The binder covered a surface of the target, a bacterial peptidase C39-like domain-containing protein, formed by a helix and its neighbouring loops. The helix offered aromatic, aliphatic and acidic side chains, and the loops offered exposed backbone groups. All structures and binding effects described here were model predictions, and experiments might show otherwise.

Target sequence: MDKWIKYNPNPKERRVGDCAIRACCKATGRTWNEVFDDLVQIAYRQKDVLSANKVWGEYLADNGYVRYEPDYPMDVYKFCCNFPHGTYVLGLDGHVVTVVDGRFYDTWDSSGKSVIYFWERG

Starting design: NEDEIDLSPIENSGLSDEEKEMEIVRALFRFMKRLFETSGSNKEFVARLRRLIQQNPKYKDIIKFLILQFVVVYPGAEPEDKELVALMRALAAQ

Predicted structure:
């Protein structure tokens, strides 16, 4: 609860399946429409959907992020506690969320989801 | 006409074939987003997408690919979002 920041950059404020767009918006400071455009360009080159990990992962790599795996099992809440400074994008099962200074930005409380890997701003 | 896109500036440009393809993707996607924003209903939007394919048969596979990007973004809990996804999936499958 105290780690969650309600955040929805979608210009119509709809709750839809745009978690990759939302996380990349927070990670880069770009608008929802700009990120949507850029992810679709990458998706077309990769012949995949923009929600595929390789698609938004390439976007993050292009924007200076580096991928890591956690040293031990943790959920989003524990990640926020252990990483109180910096910007990270967390790969979750079927979801993605951005953490800034120990708080995660999402449309719902995803604090209990397991962190599979994460990207750190370099 | 708001349902028509002019791709000839890209097609007739000095860009490489690969660069032209990516610019066509960008132009079609931005046009499709404008169709979504200016349509008064899901059925109107899908009808306009169908006309876009009919008027641009050379790019039908690109347009269907772009429809699938809308499909992955818009599944939500609301009944109108489910209707939109069903209509778009049907169009992309034709």
């Amino acid at each position: 609860m105290d780690k969650w920041i309600k955040y929805n950059p979608n210009p119509k404020e709809r709750r839809v399946g745009d978690c990759a767009i939302r996380a990349c918006c927070k990670a880069t400071g770009r608008t929802w429409n700009e990120v949507f455009d850029d992810l679709v360009q990458i998706a077309y080159r990769q012949k995949d959907v923009l929600s595929a990990n390789k698609v938004w992962g390439e976007y993050l790599a292009d924007n200076g992020y580096v991928r890591y795996e956690p040293d031990y099992p943790m959920d989003v809440y524990k990640f926020c506690c252990n990483f109180p400074h910096g910007t990270y994008v967390l790969g979750l099962d079927g979801h993605v969320v951005t953490v800034v200074d120990g708080r995660f930005y999402d449309t719902w409380d995803s604090s209990g989801k397991s962190v599979i890997y994460f990207w750190e701003r370099g | 006409n708001e349902d028509e896109i002019d791709l000839s500036p890209i097609e007739n440009s000095g860009l490489s074939d690969e660069e032209k393809e990516m610019e066509i993707v960008r132009a079609l996607f931005r046009f499709m987003k404008r169709l979504f924003e200016t349509s008064g209903s899901n059925k109107e939007f899908v009808a306009r997408l169908r006309r876009l394919i009919q008027q641009n048969p050379k790019y039908k596979d690109i347009i269907k690919f772009l429809i699938l990007q809308f499909v992955v973004v818009y599944p939500g809990a609301e009944p109108e979002d489910k209707e939109l996804v069903a209509l778009m999936r049907a169009l992309a499958a034709q």

The 94-residue binder lay against the target helix, from W32 to Y44, mainly through its own second and fourth helices. The fourth also reached the target loops around G17 and L50. Each round made substitutions in the best binder so far, called the reference, which was initially the starting design.

## Round 1

The variant carrying M22E and Q69E was predicted to be a much weaker binder than the reference. In the binder's second helix, M22 had rested against target Q41 and Y44, whereas glutamate kept only a backbone hydrogen bond to Q41. In the fourth, Q69 had hydrogen-bonded to the backbone of target D48 and L50, and E69 lost the D48 bond. A carboxylate cannot donate hydrogen bonds as an amide does, which may have contributed.

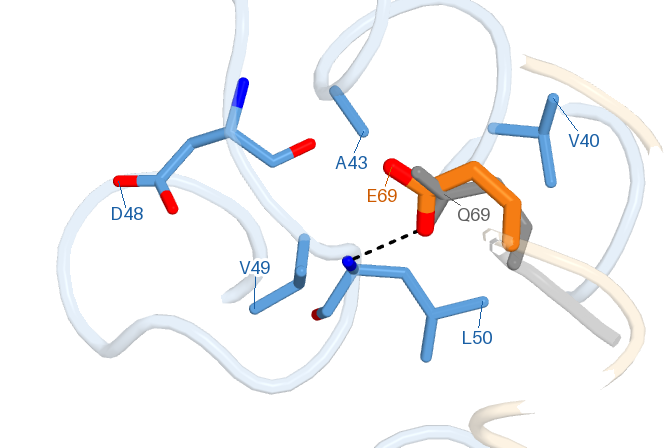
Q69E beside target V40, D48 and L50, with the old side chain gray, the new one orange and target residues blue. These views use one predicted model apiece and draw its polar contacts as dashes; the text follows the consensus of the predictions, so the two can differ.

## Round 2

When V25M and F29Y were introduced into the second helix, the modelled complex was weaker. M25 added target Q41 to valine's contact with Y44. Y29 kept phenylalanine's packing against target F36, D37 and V40 and hydrogen-bonded to D37. However, binder R30 lost its salt bridge to D37, and binder K33 lost target N33 and F36, suggesting that the larger residues disturbed their neighbours.

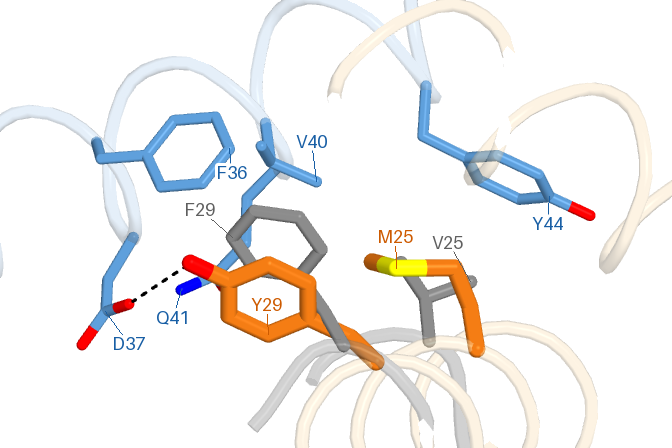
F29Y and V25M with target F36, D37, V40, Q41 and Y44.

## Round 3

With V25H and R26S, predicted binding deteriorated sharply, and the binder could not be placed reliably. V25 had given target Y44 a small nonpolar partner, and R26 had hydrogen-bonded to target Q41. Serine was probably too short to do the same.

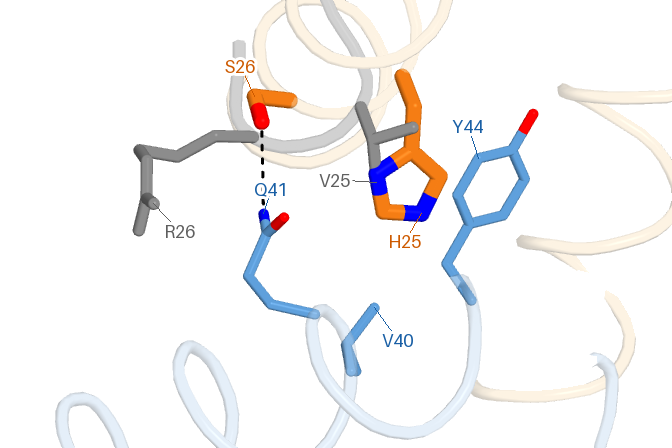
V25H and R26S with target V40, Q41 and Y44.

## Round 4

The affinity of the F36V and F65V variant was estimated to be lower than that of the reference. Binder F36 had only grazed target K12 and R14, and valine made no lasting contact. F65, in the fourth helix, had covered target A43 and Y44, but V65 reached only Y44. Reduced nonpolar coverage was a plausible cause.

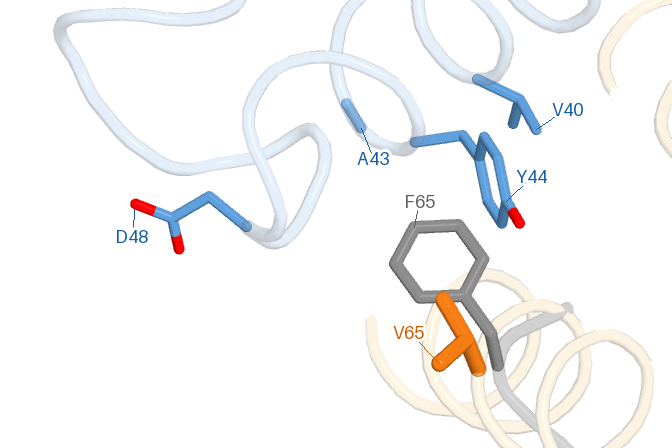
F65V with target V40, A43 and Y44.

## Round 5

Introducing V73F and D81W was predicted to lower binding greatly. Binder V73 had nestled among target I21, W32, F36 and L50, with a backbone hydrogen bond to G17. Phenylalanine lost I21, L50 and that bond, as though too large for the hollow. In the fifth helix, W81 gave up aspartate's salt bridge to target R14.

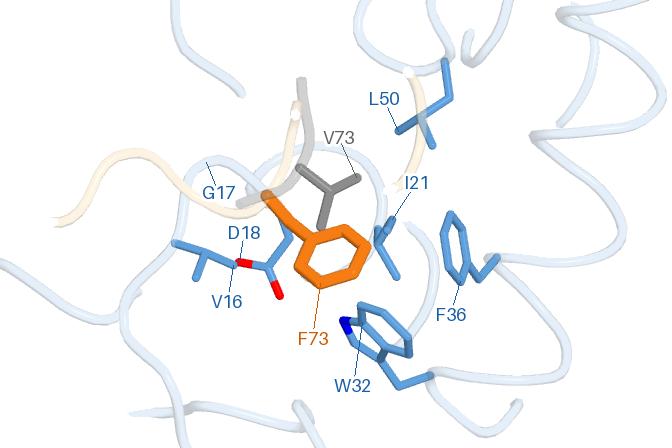
V73F with target G17, I21, W32, F36 and L50.

## Round 6

The M22K and L66R variant was a far weaker binder in the prediction, with no dependable placement. Both substitutions put positive charges in place of nonpolar side chains: M22 had lain against target Q41 and Y44, and L66 had just brushed target V40. Burying those charges may have been costly.

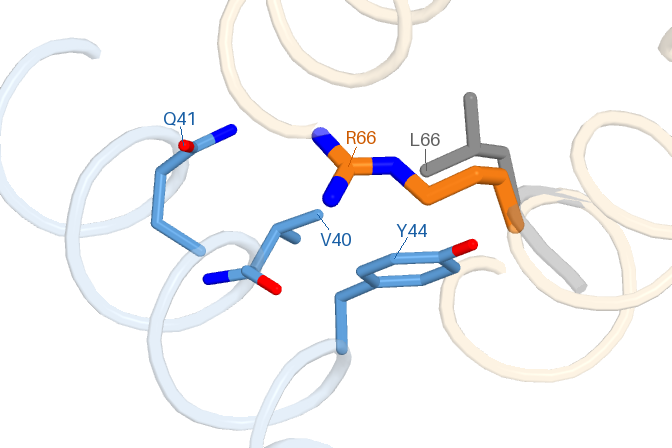
L66R laid onto the earlier design's pose, near target V40, Q41 and Y44.

## Round 7

With M22H and I62W, the computed complex was much weaker and its arrangement uncertain. Binder M22 and I62, from the second and fourth helices, had both met target Y44. Rigid rings might have fitted around this tyrosine less readily than aliphatic chains.

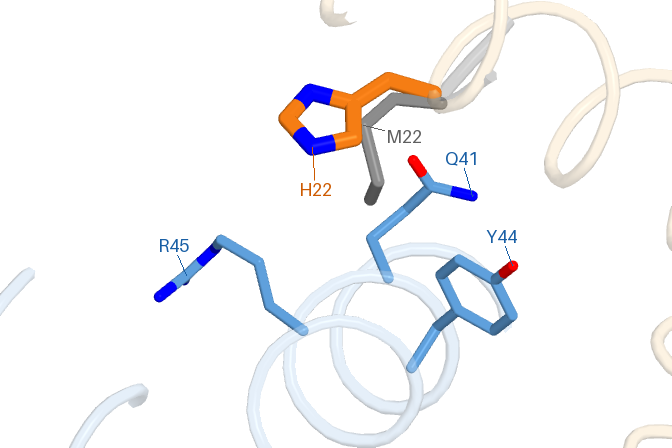
M22H laid onto the earlier design's pose, near target Q41 and Y44.

## Round 8

For R26Q and Q69D, predicted binding deteriorated markedly, and no trustworthy binding mode emerged. Binder R26 had engaged target Q41, and binder Q69 the backbone of target D48 and L50. Aspartate is shorter than glutamine and lacks its donor group, so it was probably ill suited to that loop.

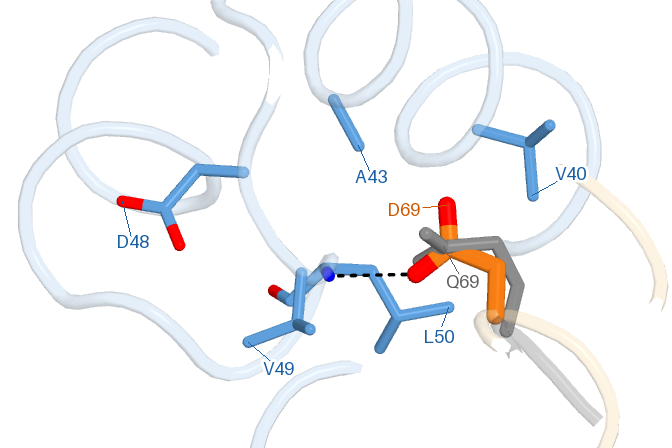
Q69D with target V40, D48 and L50.

## Round 9

The estimated affinity of the K33Q and Q69W variant was far below that of the reference, and its position on the target was unresolved. Q33 removed the charge with which binder K33 had paired with target D37. W69 put a bulky ring where an amide had bonded to the target backbone. Either could explain the loss.

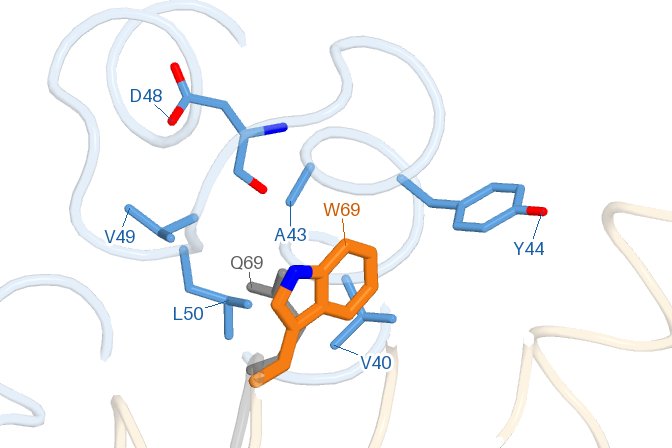
Q69W with target V40, Y44, D48 and L50.

## Round 10

Introducing F29H and R30Q raised predicted binding, and this variant became the reference. H29 preserved phenylalanine's packing against target F36, D37 and V40, while Q30 replaced arginine's salt bridge to D37 with a hydrogen bond. In the fourth helix, binder F70, V72 and V73 gained contact with target F36, L50 and D18 respectively, although V73 lost its backbone bond to G17. A compact polar ring may have suited this partly acidic patch, but neither substitution was tested alone.

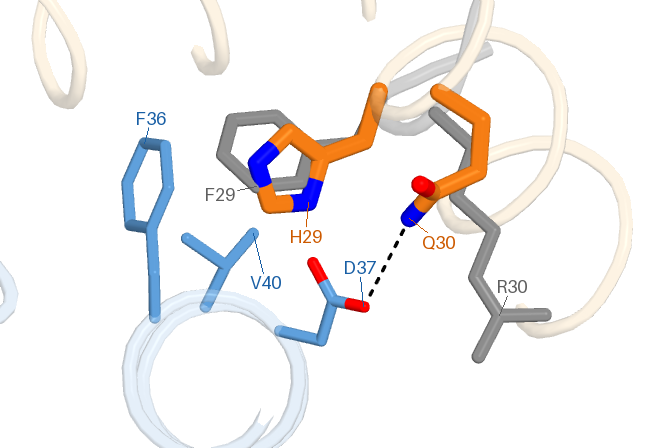
F29H and R30Q with target F36, D37 and V40.

## Round 11

F65M with L66R gave a much weaker predicted binder than the new reference, and no reliable complex. Methionine replaced the ring that had covered target A43 and Y44. Arginine again brought a charge near target V40, as in round 6, which cast suspicion on L66R without isolating it.

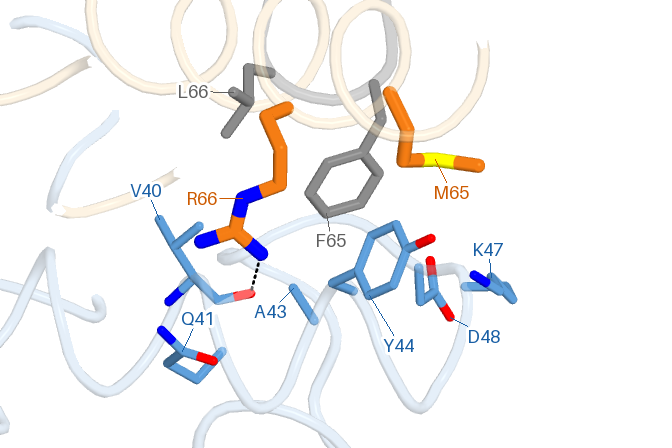
F65M and L66R with target V40, A43 and Y44.

## Round 12

When F65Y and Q69R were introduced, the modelled complex was far weaker and poorly defined. Tyrosine added a hydroxyl to the ring facing target A43 and Y44, and arginine lengthened the side chain facing target D48 and L50. This region may have had little room for either.

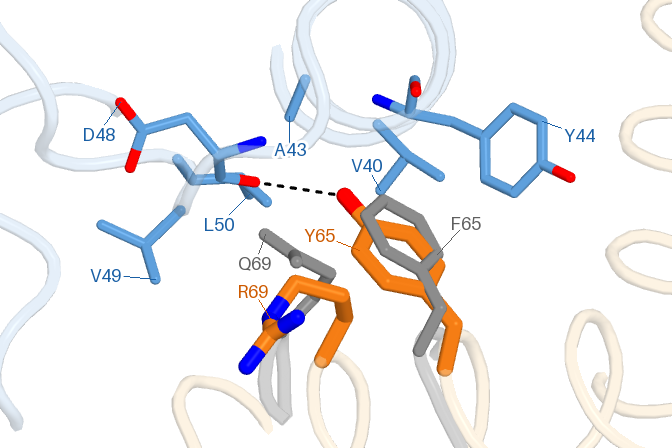
F65Y and Q69R with target A43, Y44, D48 and L50.

## Round 13

With L66V and Q69N, computed binding deteriorated steeply. V66 lost leucine's marginal contact with target V40. N69 still touched V40 and bonded to the backbone of target L50, but no longer to D48. The shorter amide apparently could not span the loop as glutamine had.

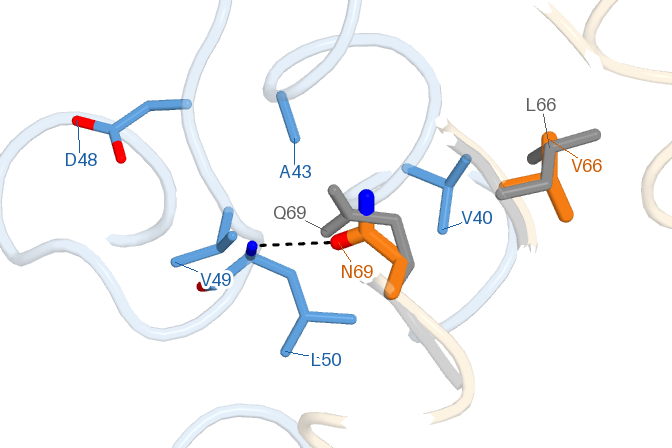
Q69N and L66V with target V40, D48 and L50.

## Round 14

The affinity of the Q69R and V72I variant was estimated to be much lower than the reference's. R69 kept the backbone bond to target D48 but lost the one to L50, along with the V40 contact. I72 left valine's partners, target V49 and L50, and merely skimmed V16 and G17. The fourth helix seemed to have loosened its hold on the L50 loop.

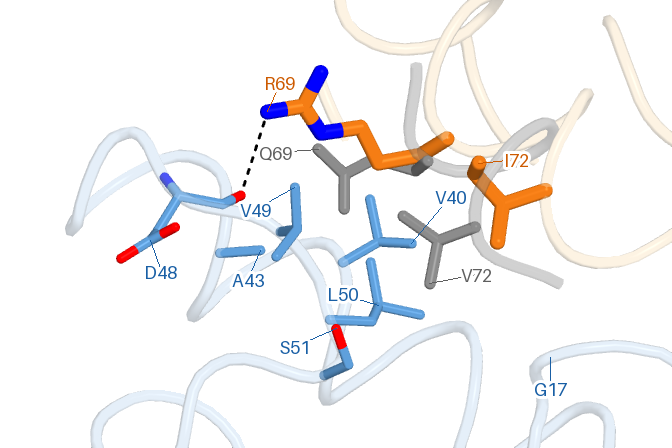
Q69R and V72I with target G17, D48, V49 and L50.

## Round 15

Introducing V25I and Q30F lowered predicted binding substantially. I25 still met target Y44, but F30 could not replace glutamine's hydrogen bond to target D37 and found no stable partner. Binder H29 gained a bond to D37, while binder M22 lost Y44 and binder R26 and Q69 lost bonds to target Q41 and D48, suggesting a wider shift.

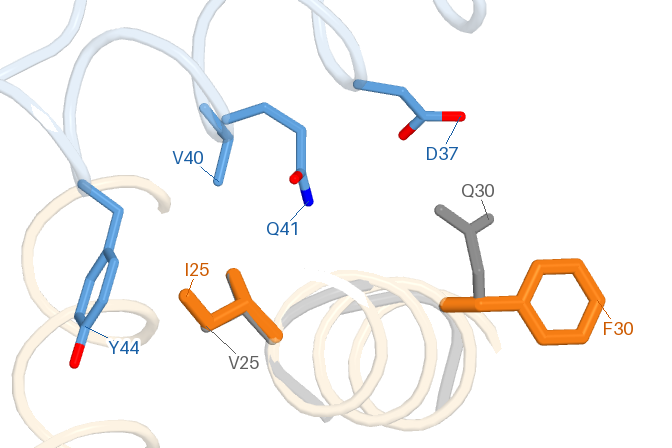
V25I and Q30F with target D37, V40 and Y44.

## Round 16

The E21A and K33P variant was predicted to be a far weaker binder. A21 lost glutamate's hydrogen bond to target Y44 and most of its packing. P33 lost lysine's contacts with target N33, F36 and D37, and proline may also have distorted the second helix. New salt bridges from binder R26 to target D37 and D38 evidently did not compensate.

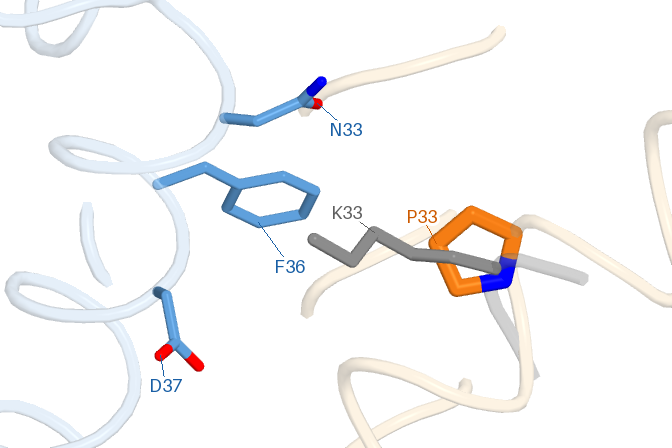
K33P with target N33, F36 and D37.

## Round 17

When K33R and P75N were introduced, the modelled complex was tighter, and this variant became the reference. R33 kept lysine's interactions with target N33, F36 and D37 and added packing against N33, plausibly through its broader guanidinium group. In the loop after the fourth helix, N75 made a backbone hydrogen bond to target G17, which proline had only grazed in the previous reference. Binder V73 regained its own G17 bond, H29 bonded to target D37, and R26 traded a bond to target Q41 for a salt bridge to D38. The credit could not be divided between the substitutions.

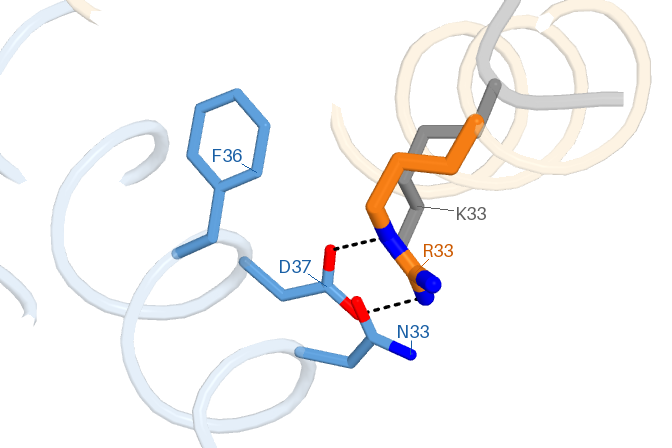
K33R with target N33, F36 and D37.

## Round 18

With F36Y and Y74F, predicted binding persisted essentially unchanged, and the reference was retained. Binder Y36 met target K12, where phenylalanine had only brushed R14. At the end of the fourth helix, F74 kept target W32 but lost tyrosine's contacts with R14 and V16, while binder E80 gained a salt bridge to R14. These changes may have offset one another.

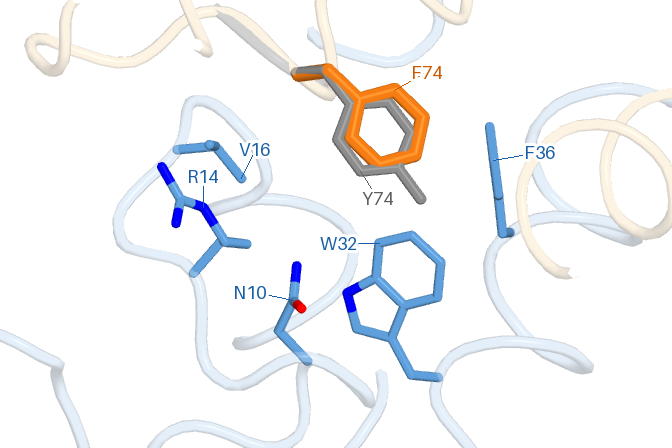
Y74F with target R14, V16 and W32.

## Final design and interface preferences

The best design was that of round 17, carrying F29H, R30Q, K33R and P75N. It was predicted to bind far better than the starting design, with a confidently modelled interface.

Final design: NEDEIDLSPIENSGLSDEEKEMEIVRALHQFMRRLFETSGSNKEFVARLRRLIQQNPKYKDIIKFLILQFVVVYNGAEPEDKELVALMRALAAQ

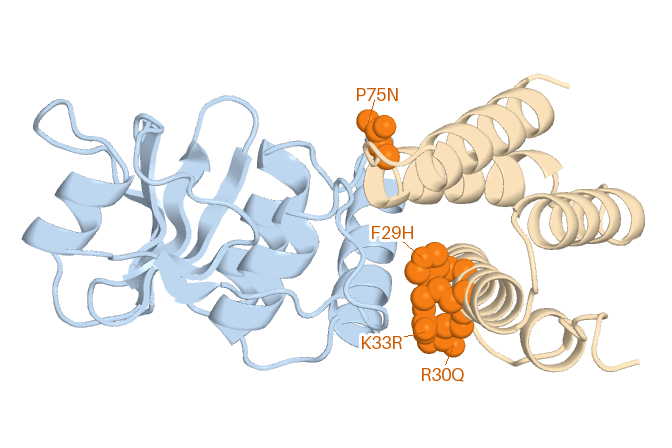
The final complex, with the target pale blue, the binder pale orange and side chains that differ from the start as orange spheres.

Because substitutions came in pairs, preferences at single positions remained inferences. Around target Y44, the predictions favored nonpolar side chains at binder M22, V25, I62 and F65, with E21 supplying a hydrogen bond. Around target D37 and D38, they favored polar or basic partners: binder H29, Q30, R33 and R26. At the target loops, they favored binder Q69 for the D48 and L50 backbone, small V72 and V73 for the nonpolar surfaces, N75 for the G17 backbone and an acidic D81 for R14.

Every variant that replaced binder Q69 was predicted to bind much more weakly. The predictions also argued against added bulk at binder positions 25 and 73, charge at 22 and 66, an aromatic ring at 30, and loss of the positive charge at 33.